The target was a TetR/AcrR family transcriptional regulator C-terminal domain-containing protein from Actinomycetes.

Target sequence: REPNEENLPLLDAAGTPAHRLATLVRAHLRHLARRRVEHLVALHELASLTAAHRAEIDGYRRFYQRRVRDVVAAGMRSGEFGVPDAQLAAFGLCDMLNGFSNWFVEGRELELTDVVEGYVELIVRRMLGATGSL

Starting minibinder sequence: MRLFKKGEPMTEKEATEVFEYLRKKFKAGTITEEEREVLRDAVFDVQAMEYAPPELAKAAEEVHREL

Modelled complex:
């Protein structure tokens, strides 16, 4: 299992915290959809890795989540997000993103683009409370 | 050896060691602002650990509430 490290630079991109996070959500979900089988296999095979490999992978996972937490905290400081705890919000939204792989099957009734934008709405607008373009 | 800088991932061992060290400075009131940010990261990592020892997890939660 490879973390979504290629998406980390999106959190440093220009724009408001809400914009940066929406961009990350879109990229994260599209990455999971493109490599769905690889991600599911990686999750099941994590236990077979050496202890050192597992420790490194887990470290990158937590680092990714910390970077998400930092963007949420920035939006809280700016007044853009209305959540009580940036750490808890980051745990929750990352769980939502990763759980996408467990149920989404491309080519069924729901189109990927519609699901991705639905997740942006659920996370950035509804969970975090951004009010800008809504 | 220097403490972890904010732009780096940490293993569970590193996160635990950083947390334990900086927690002591935090409680003693000798922690710098830079160190406080590193402590905030270590607290996050401990609470994100899948199998953190209960005593470590409890300590991290207490520090989180105080930060």
């Amino acid at each position: 299992r490879e973390p979504n490290e290629e998406n980390l630079p999106l959190l440093d991109a220009a724009g408001t915290p809400a914009h940066r996070l929406a961009t990350l959500v879109r990229a994260h979900l599209r990455h999971l959809a493109r490599r769905r089988v690889e991600h599911l296999v990686a999750l099941h095979e994590l236990a077979s890795l050496t202890a050192a490999h597992r420790a490194e992978i887990d470290g990158y996972r937590r680092f990714y989540q910390r970077r998400v937490r930092d963007v949420v905290a920035a939006g809280m400081r700016s007044g853009e997000f209305g959540v009580p705890d940036a750490q808890l919000a980051a745990f929750g939204l990352c769980d939502m993103l990763n759980g996408f792989s467990n149920w989404f099957v491309e080519g069924r009734e729901l189109e990927l683009t519609d699901v991705v934008e639905g997740y942006v709405e659920l996370i950035v607008r509804r969970m975090l409370g951004a009010t800008g373009s809504l | 050896m220097r403490l972890f800088k904010k732009g780096e991932p940490m293993t569970e061992k590193e996160a635990t060691e950083v947390f334990e060290y900086l927690r002591k400075k935090f409680k003693a009131g000798t922690i710098t602002e830079e160190e406080r940010e590193v402590l905030r990261d270590a607290v996050f990592d401990v609470q994100a650990m899948e199998y953190a020892p209960p005593e470590l997890a409890k300590a991290a939660e207490e520090v989180h509430r105080e930060l």

All structures and binding outcomes described here were predicted computationally, not measured.

## Design 1: G7I/F44R

Binder loop residue G7 grazed target F63, while F44, on binder helix 2, lay against target Q65, R66, R69, Q87 and F91. The design ranked far worse than the start and was discarded. No reliable binding pose emerged. Arginine may have been repelled by target R66 and R69, although G7I could also have contributed.

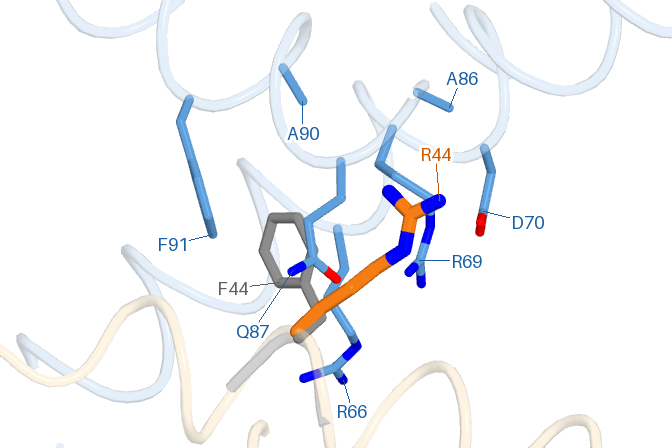
F44R overlaid on the earlier pose near target R66, R69 and F91, with the old side chain gray, the new one orange and target residues blue. Only one of the repeated predictions is pictured each time, with dashes for its possible hydrogen bonds; the text counts only contacts that most of the models share.

## Design 2: M10A/T11Q

In the same binder loop, M10 formed a backbone hydrogen bond with target R62, which T11 only brushed. The pair was predicted to be severely damaging and was dropped. The binder could not be placed with confidence. Backbone bonds need no particular side chain, so the mutations may instead have altered the loop's shape.

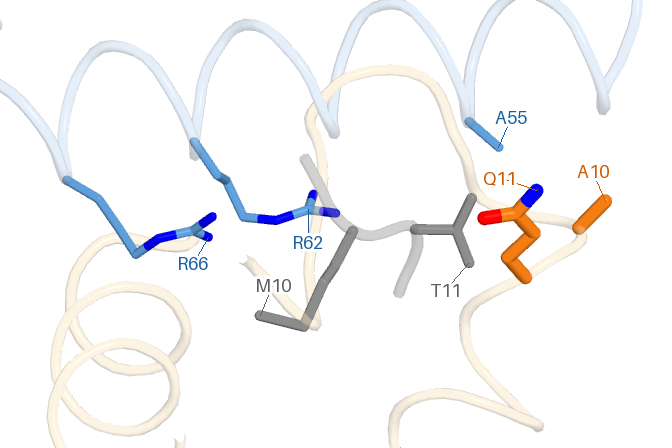
M10A/T11Q overlaid on the earlier pose near target A55, R62 and R66.

## Design 3: M10L/F44M

Binder M10 supplied the backbone bond to target R62, and binder F44 filled the patch around target R69 and F91. The design scored far below the start and was rejected. Its pose was uncertain. Both replacements were hydrophobic, suggesting that hydrophobicity alone was insufficient at one or both positions.

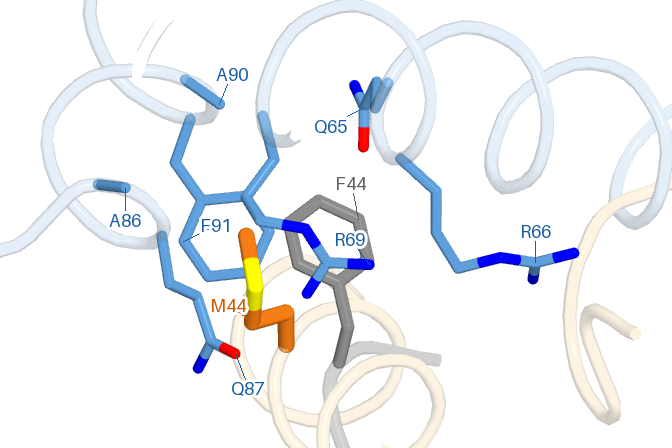
F44M superimposed on the earlier pose among target Q65, R69 and F91.

## Design 4: F44K/Q47F

One helical turn beyond F44 and its patch, binder Q47 hydrogen-bonded to target Q87 and rested on target F91. These mutations were predicted to diminish binding sharply and were not kept. No convincing complex formed. As in design 1, a positive charge replaced a ring beside target arginines, a plausible but unisolated cause.

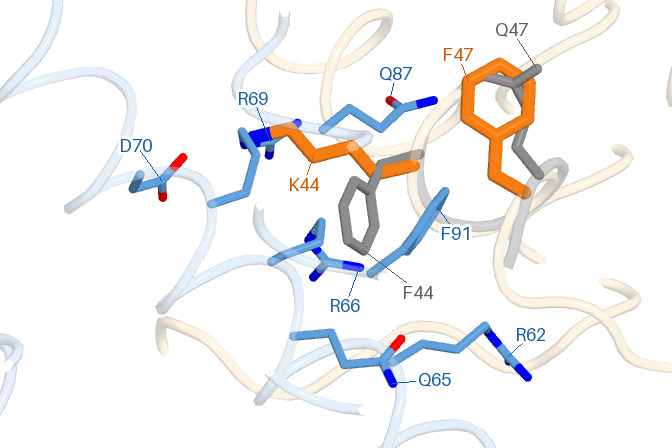
F44K/Q47F overlaid on the earlier pose near target R69, Q87 and F91.

## Design 5: E8Q/P9E

Binder loop residue E8 made a backbone hydrogen bond with target R66, and P9 lay against target Y60 and F63. The mutations were predicted to be tolerated, ranking about level with the start, which remained the best design so far. Q8 kept the backbone bond, while E9 touched only F63, suggesting that the Y60 contact was dispensable. Elsewhere, binder E50 came near the similarly charged target D58.

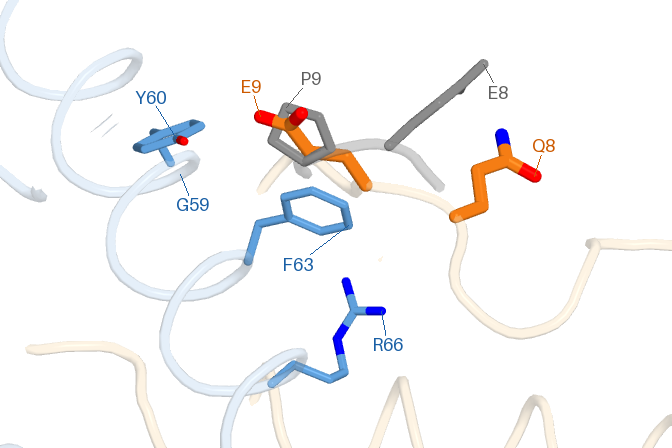
E8Q/P9E beside target Y60, F63 and R66.

## Design 6: E12H/D41E

E12, on binder helix 1, sat near the acidic target D58. D41, on helix 2, touched target R66 and formed a salt bridge with R69, close to D70. The design ranked far worse than the start and was set aside. With no dependable pose, contacts could not explain the loss, though glutamate's extra length may have suited the salt bridge poorly.

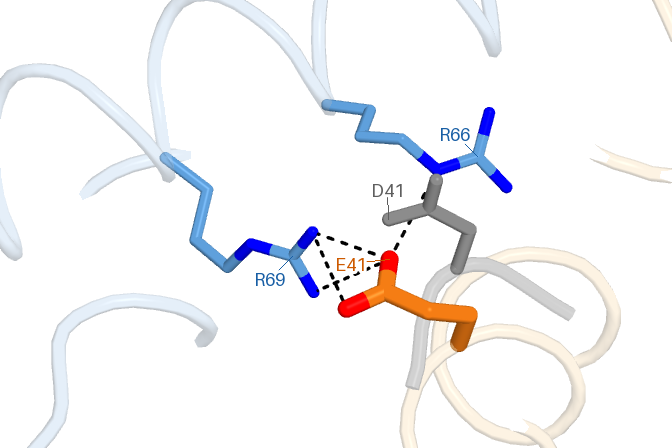
D41E beside target R66 and R69.

## Design 7: P9K/R40W

Binder P9 rested on target Y60 and F63, whereas R40, on binder helix 2, scarcely reached target R69. The design ranked better than the start and became the best design so far, carrying both mutations forward. K9 kept both aromatic contacts and added target G59. W40 lay against target R69 and A73 and made a backbone hydrogen bond with R69. Binder E50 again approached target D58. Broader packing and removal of a positive charge near R69 may have helped, but neither mutation was tested alone.

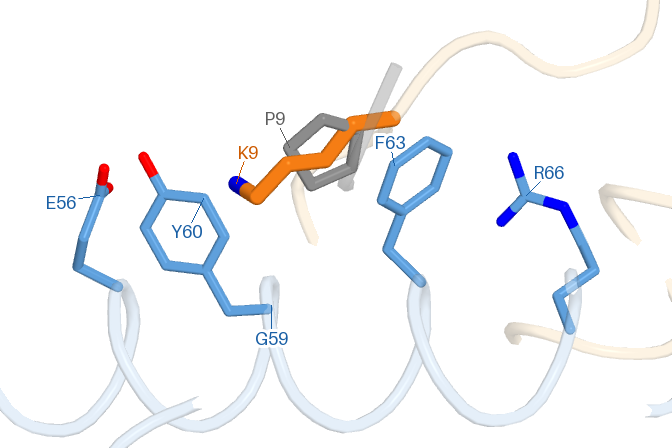
P9K beside target G59, Y60 and F63.

## Design 8: E8N/Q47E

Binder E8 held the backbone bond to target R66, and binder Q47 touched and hydrogen-bonded to target Q87. This combination scored far below design 7 and was discarded. It yielded no trustworthy pose, leaving the cause unresolved.

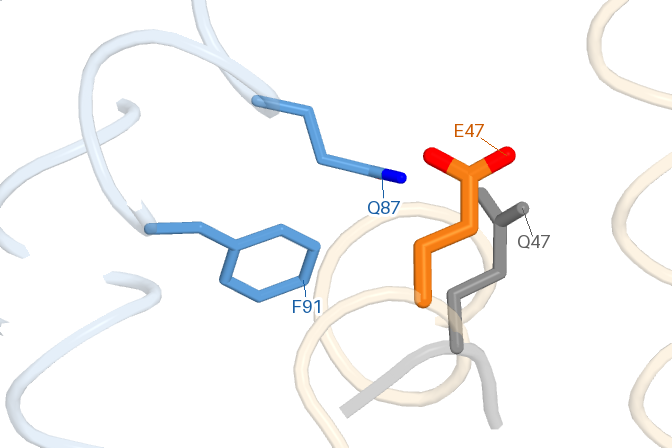
Q47E overlaid on the earlier pose near target Q87 and F91.

## Design 9: E12R/F44D

Binder E12 lay near target D58, while binder F44 still covered target Q65, R66, R69, Q87 and F91. The mutations were predicted to be highly damaging relative to design 7 and were dropped. The binder had no reliable placement. Both new charges were opposite to nearby target charges, so charge pairing apparently could not replace the ring's packing.

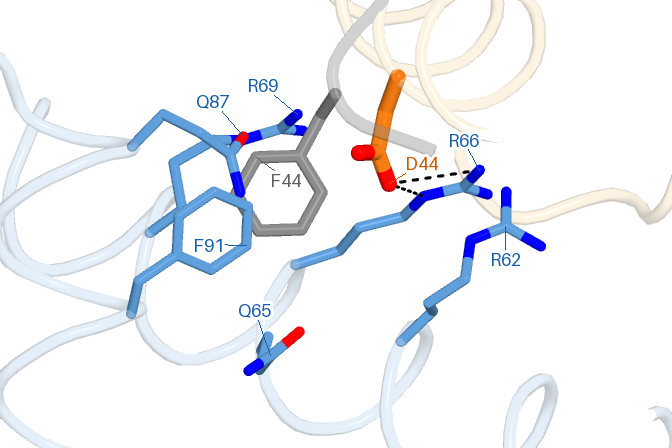
F44D among target R66, R69, Q87 and F91.

## Design 10: K6A/A48G

Binder loop residue K6 formed a salt bridge with target D70, near R69. A48, on binder helix 2, made a backbone hydrogen bond with target R61 and nestled against R62 and F91. The design ranked far worse than design 7 and was rejected.

A6 made no persistent contact, and G48 kept only the backbone bond. Target R62 lost its bonds to binder M10 and D45, and target G59 lost binder K9. New contacts from binder E12 to target R62 and binder F44 to target A90 evidently did not compensate. Shortening both side chains probably loosened the interface.

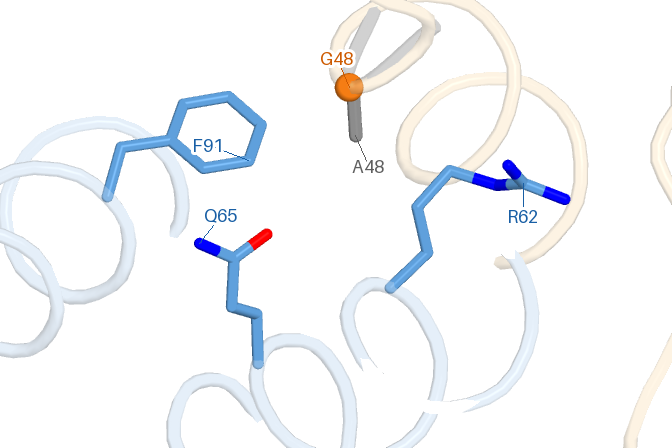
A48G beside target R62, Q65 and F91.

## Design 11: F44Y/Q47I

Binder F44 and Q47 both touched target Q87, with Q47 also hydrogen-bonding to it. The pair was predicted to diminish binding greatly, so design 7 was retained. Y44 preserved the ring's contacts and added a hydrogen bond to target Q65, while I47 exchanged Q87 for target F91. These contacts did not readily explain so large a loss, although accommodating the hydroxyl may have been costly.

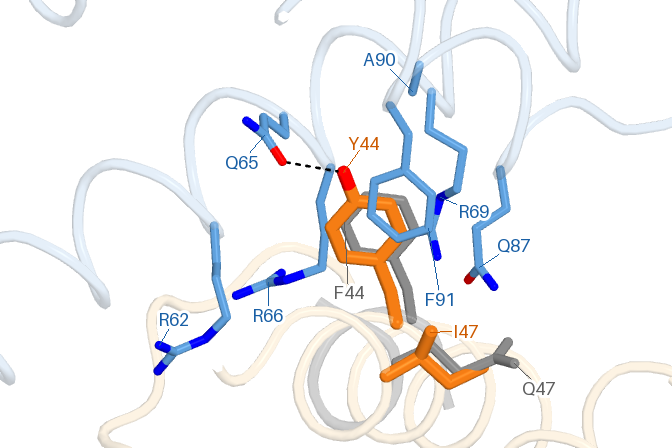
F44Y/Q47I among target Q65, Q87 and F91.

## Design 12: Q47S/E50K

Binder Q47 bonded to target Q87, and E50, in the binder loop after helix 2, sat near the like charge of target D58. The design scored above design 7, and both mutations entered the best design so far. S47 touched target F91, K50 formed a salt bridge with D58 and leaned on target R61 despite their shared charge, and binder F44 reached target A90. Turning repulsion into attraction at D58 was a plausible reason, though the two mutations were not separated.

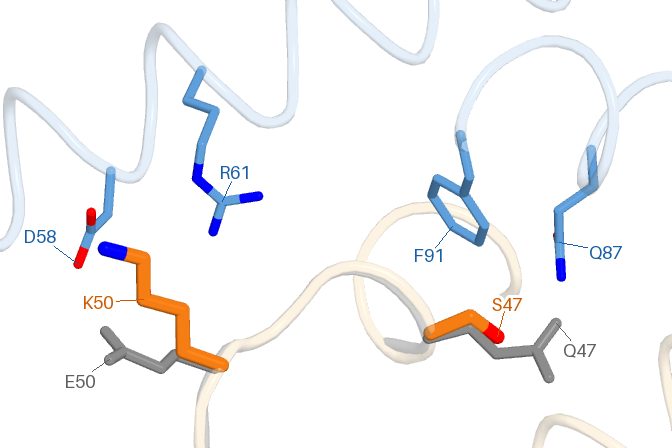
Q47S/E50K beside target D58, R61, Q87 and F91.

## Design 13: W40D/F44E

Binder W40 covered target R69 and A73, and binder F44 filled the adjoining patch. The design ranked far worse than design 12 and was discarded. No credible pose remained. Despite the nearby target arginines, acidic side chains probably could not replace the broad surfaces of the rings.

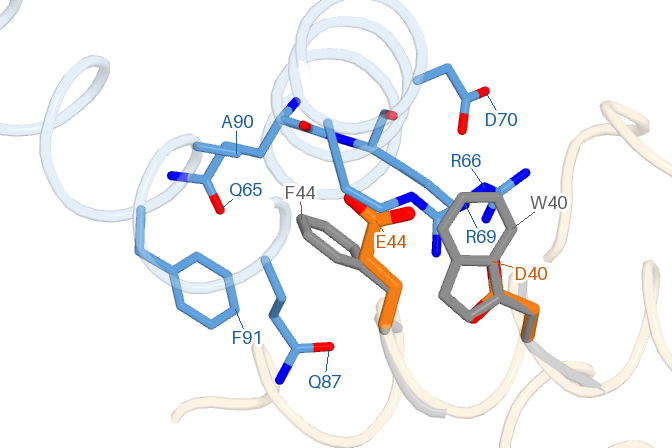
W40D/F44E superimposed on the earlier pose near target R66, R69 and F91.

## Design 14: E8Q/A48M

Binder E8 made its backbone bond with target R66, and binder A48 sat against target R62 and F91. Relative to design 12, the mutations were predicted to be severely damaging, and neither was kept. Q8 retained the bond, M48 added target Q65 but lost the backbone bond to R61, binder D45 gained packing against R62, and binder F44 lost target A90. Since E8Q had been tolerated in design 5, crowding by methionine seemed the likelier cause, although the backgrounds differed.

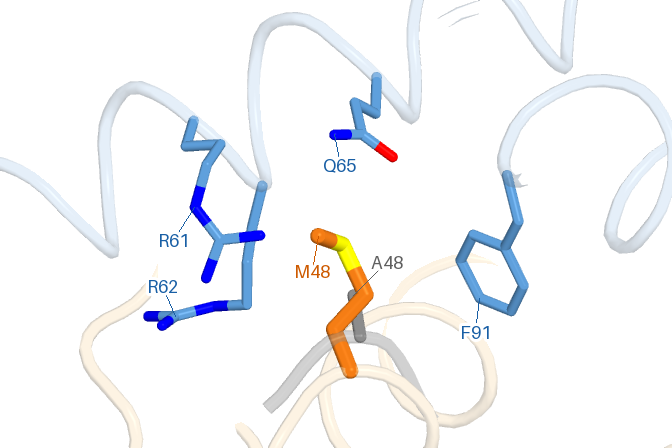
A48M among target R61, R62, Q65 and F91.

## Design 15: K9R/K50F

Binder K9 lay along target G59, Y60 and F63, and binder K50 paired with target D58. The design scored far below design 12 and was dropped. Its placement was uncertain. Phenylalanine could not form the salt bridge, but a poor fit of arginine in the loop was also possible.

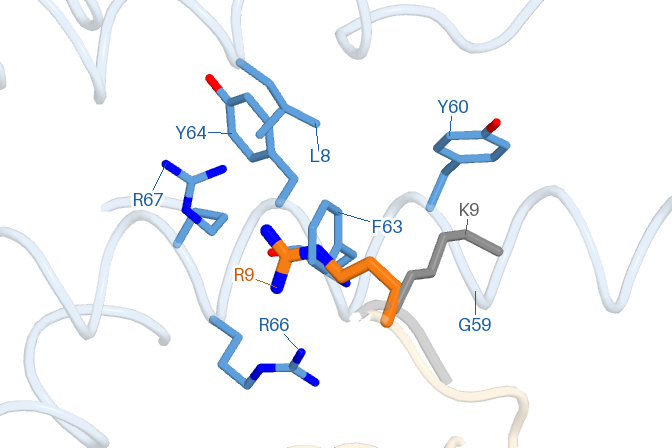
K9R overlaid on the earlier pose near target G59, Y60 and F63.

## Design 16: E8M/A48S

Binder E8 and A48 made backbone bonds with target R66 and R61, respectively, and A48 also touched target R62 and F91. The pair was predicted to diminish binding steeply, leaving design 12 in place. No dependable complex emerged. A polar hydroxyl may have suited the surface of F91 poorly, though E8M could also have been responsible.

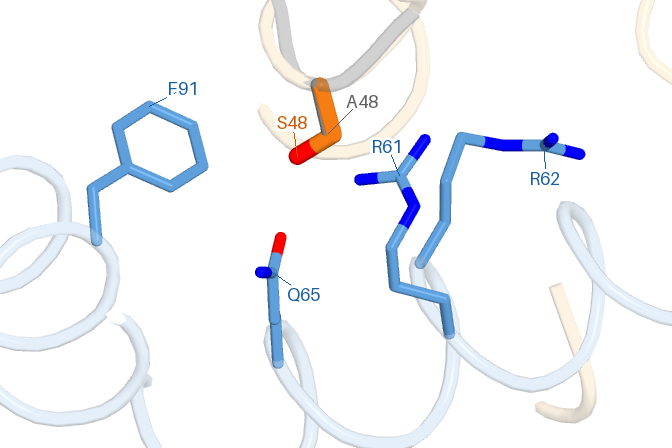
A48S overlaid on the earlier pose near target R61, R62 and F91.

## Design 17: E12R/D45Y

Binder E12, although near target D58, now formed a salt bridge with target R62. D45, on binder helix 2, bridged target R62 and R66. The design ranked far worse than design 12 and was rejected. The binder could not be reliably positioned, plausibly because R62 lost both acidic partners.

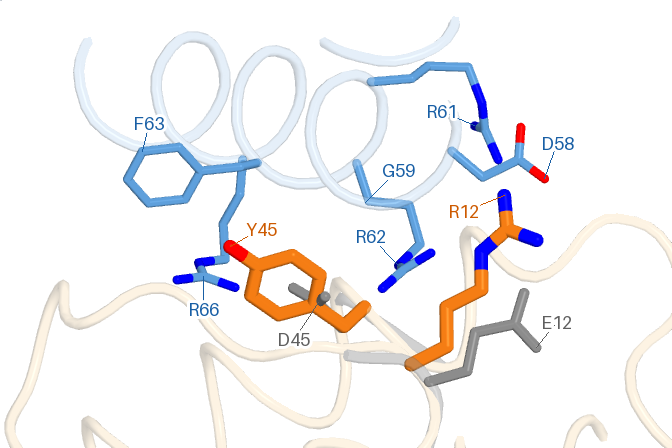
E12R/D45Y superimposed on the earlier pose near target D58, R62 and R66.

## What the predictions favored

Design 12, carrying P9K/R40W/Q47S/E50K, was the best overall. It ranked far better than the start and had a confidently predicted interface.

Final sequence: MRLFKKGEKMTEKEATEVFEYLRKKFKAGTITEEEREVLWDAVFDVSAMKYAPPELAKAAEEVHREL

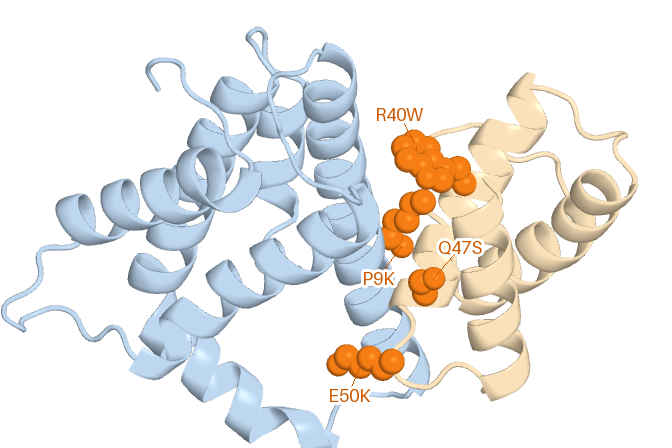
The final complex, with the target pale blue, the binder pale orange and the P9K/R40W/Q47S/E50K side chains as orange spheres.

Because mutations came in pairs, preferences at single positions remained inferences. The predictions favored an interface centered on binder helix 2, with phenylalanine at 44 against target Q65, R66, R69, Q87, A90 and F91, and tryptophan at 40 over target R69 and A73. Small side chains, serine at 47 and alanine at 48, suited the space beside target F91.

Around this center, the favored design matched charges: binder E12, D41 and D45 served the target's R62, R66 and R69 cluster, while binder K6 and K50 paired with target D70 and D58. The binder loop contributed K9 packing and backbone bonds at 8 and 10. Binder H64 hydrogen-bonded to target D85 but was never varied.

The predictions disfavored every design that replaced binder F44, even with tyrosine, or made A48 smaller, larger or polar. They also argued against combinations that altered binder M10, stripped away the W40 ring or disturbed the salt bridges.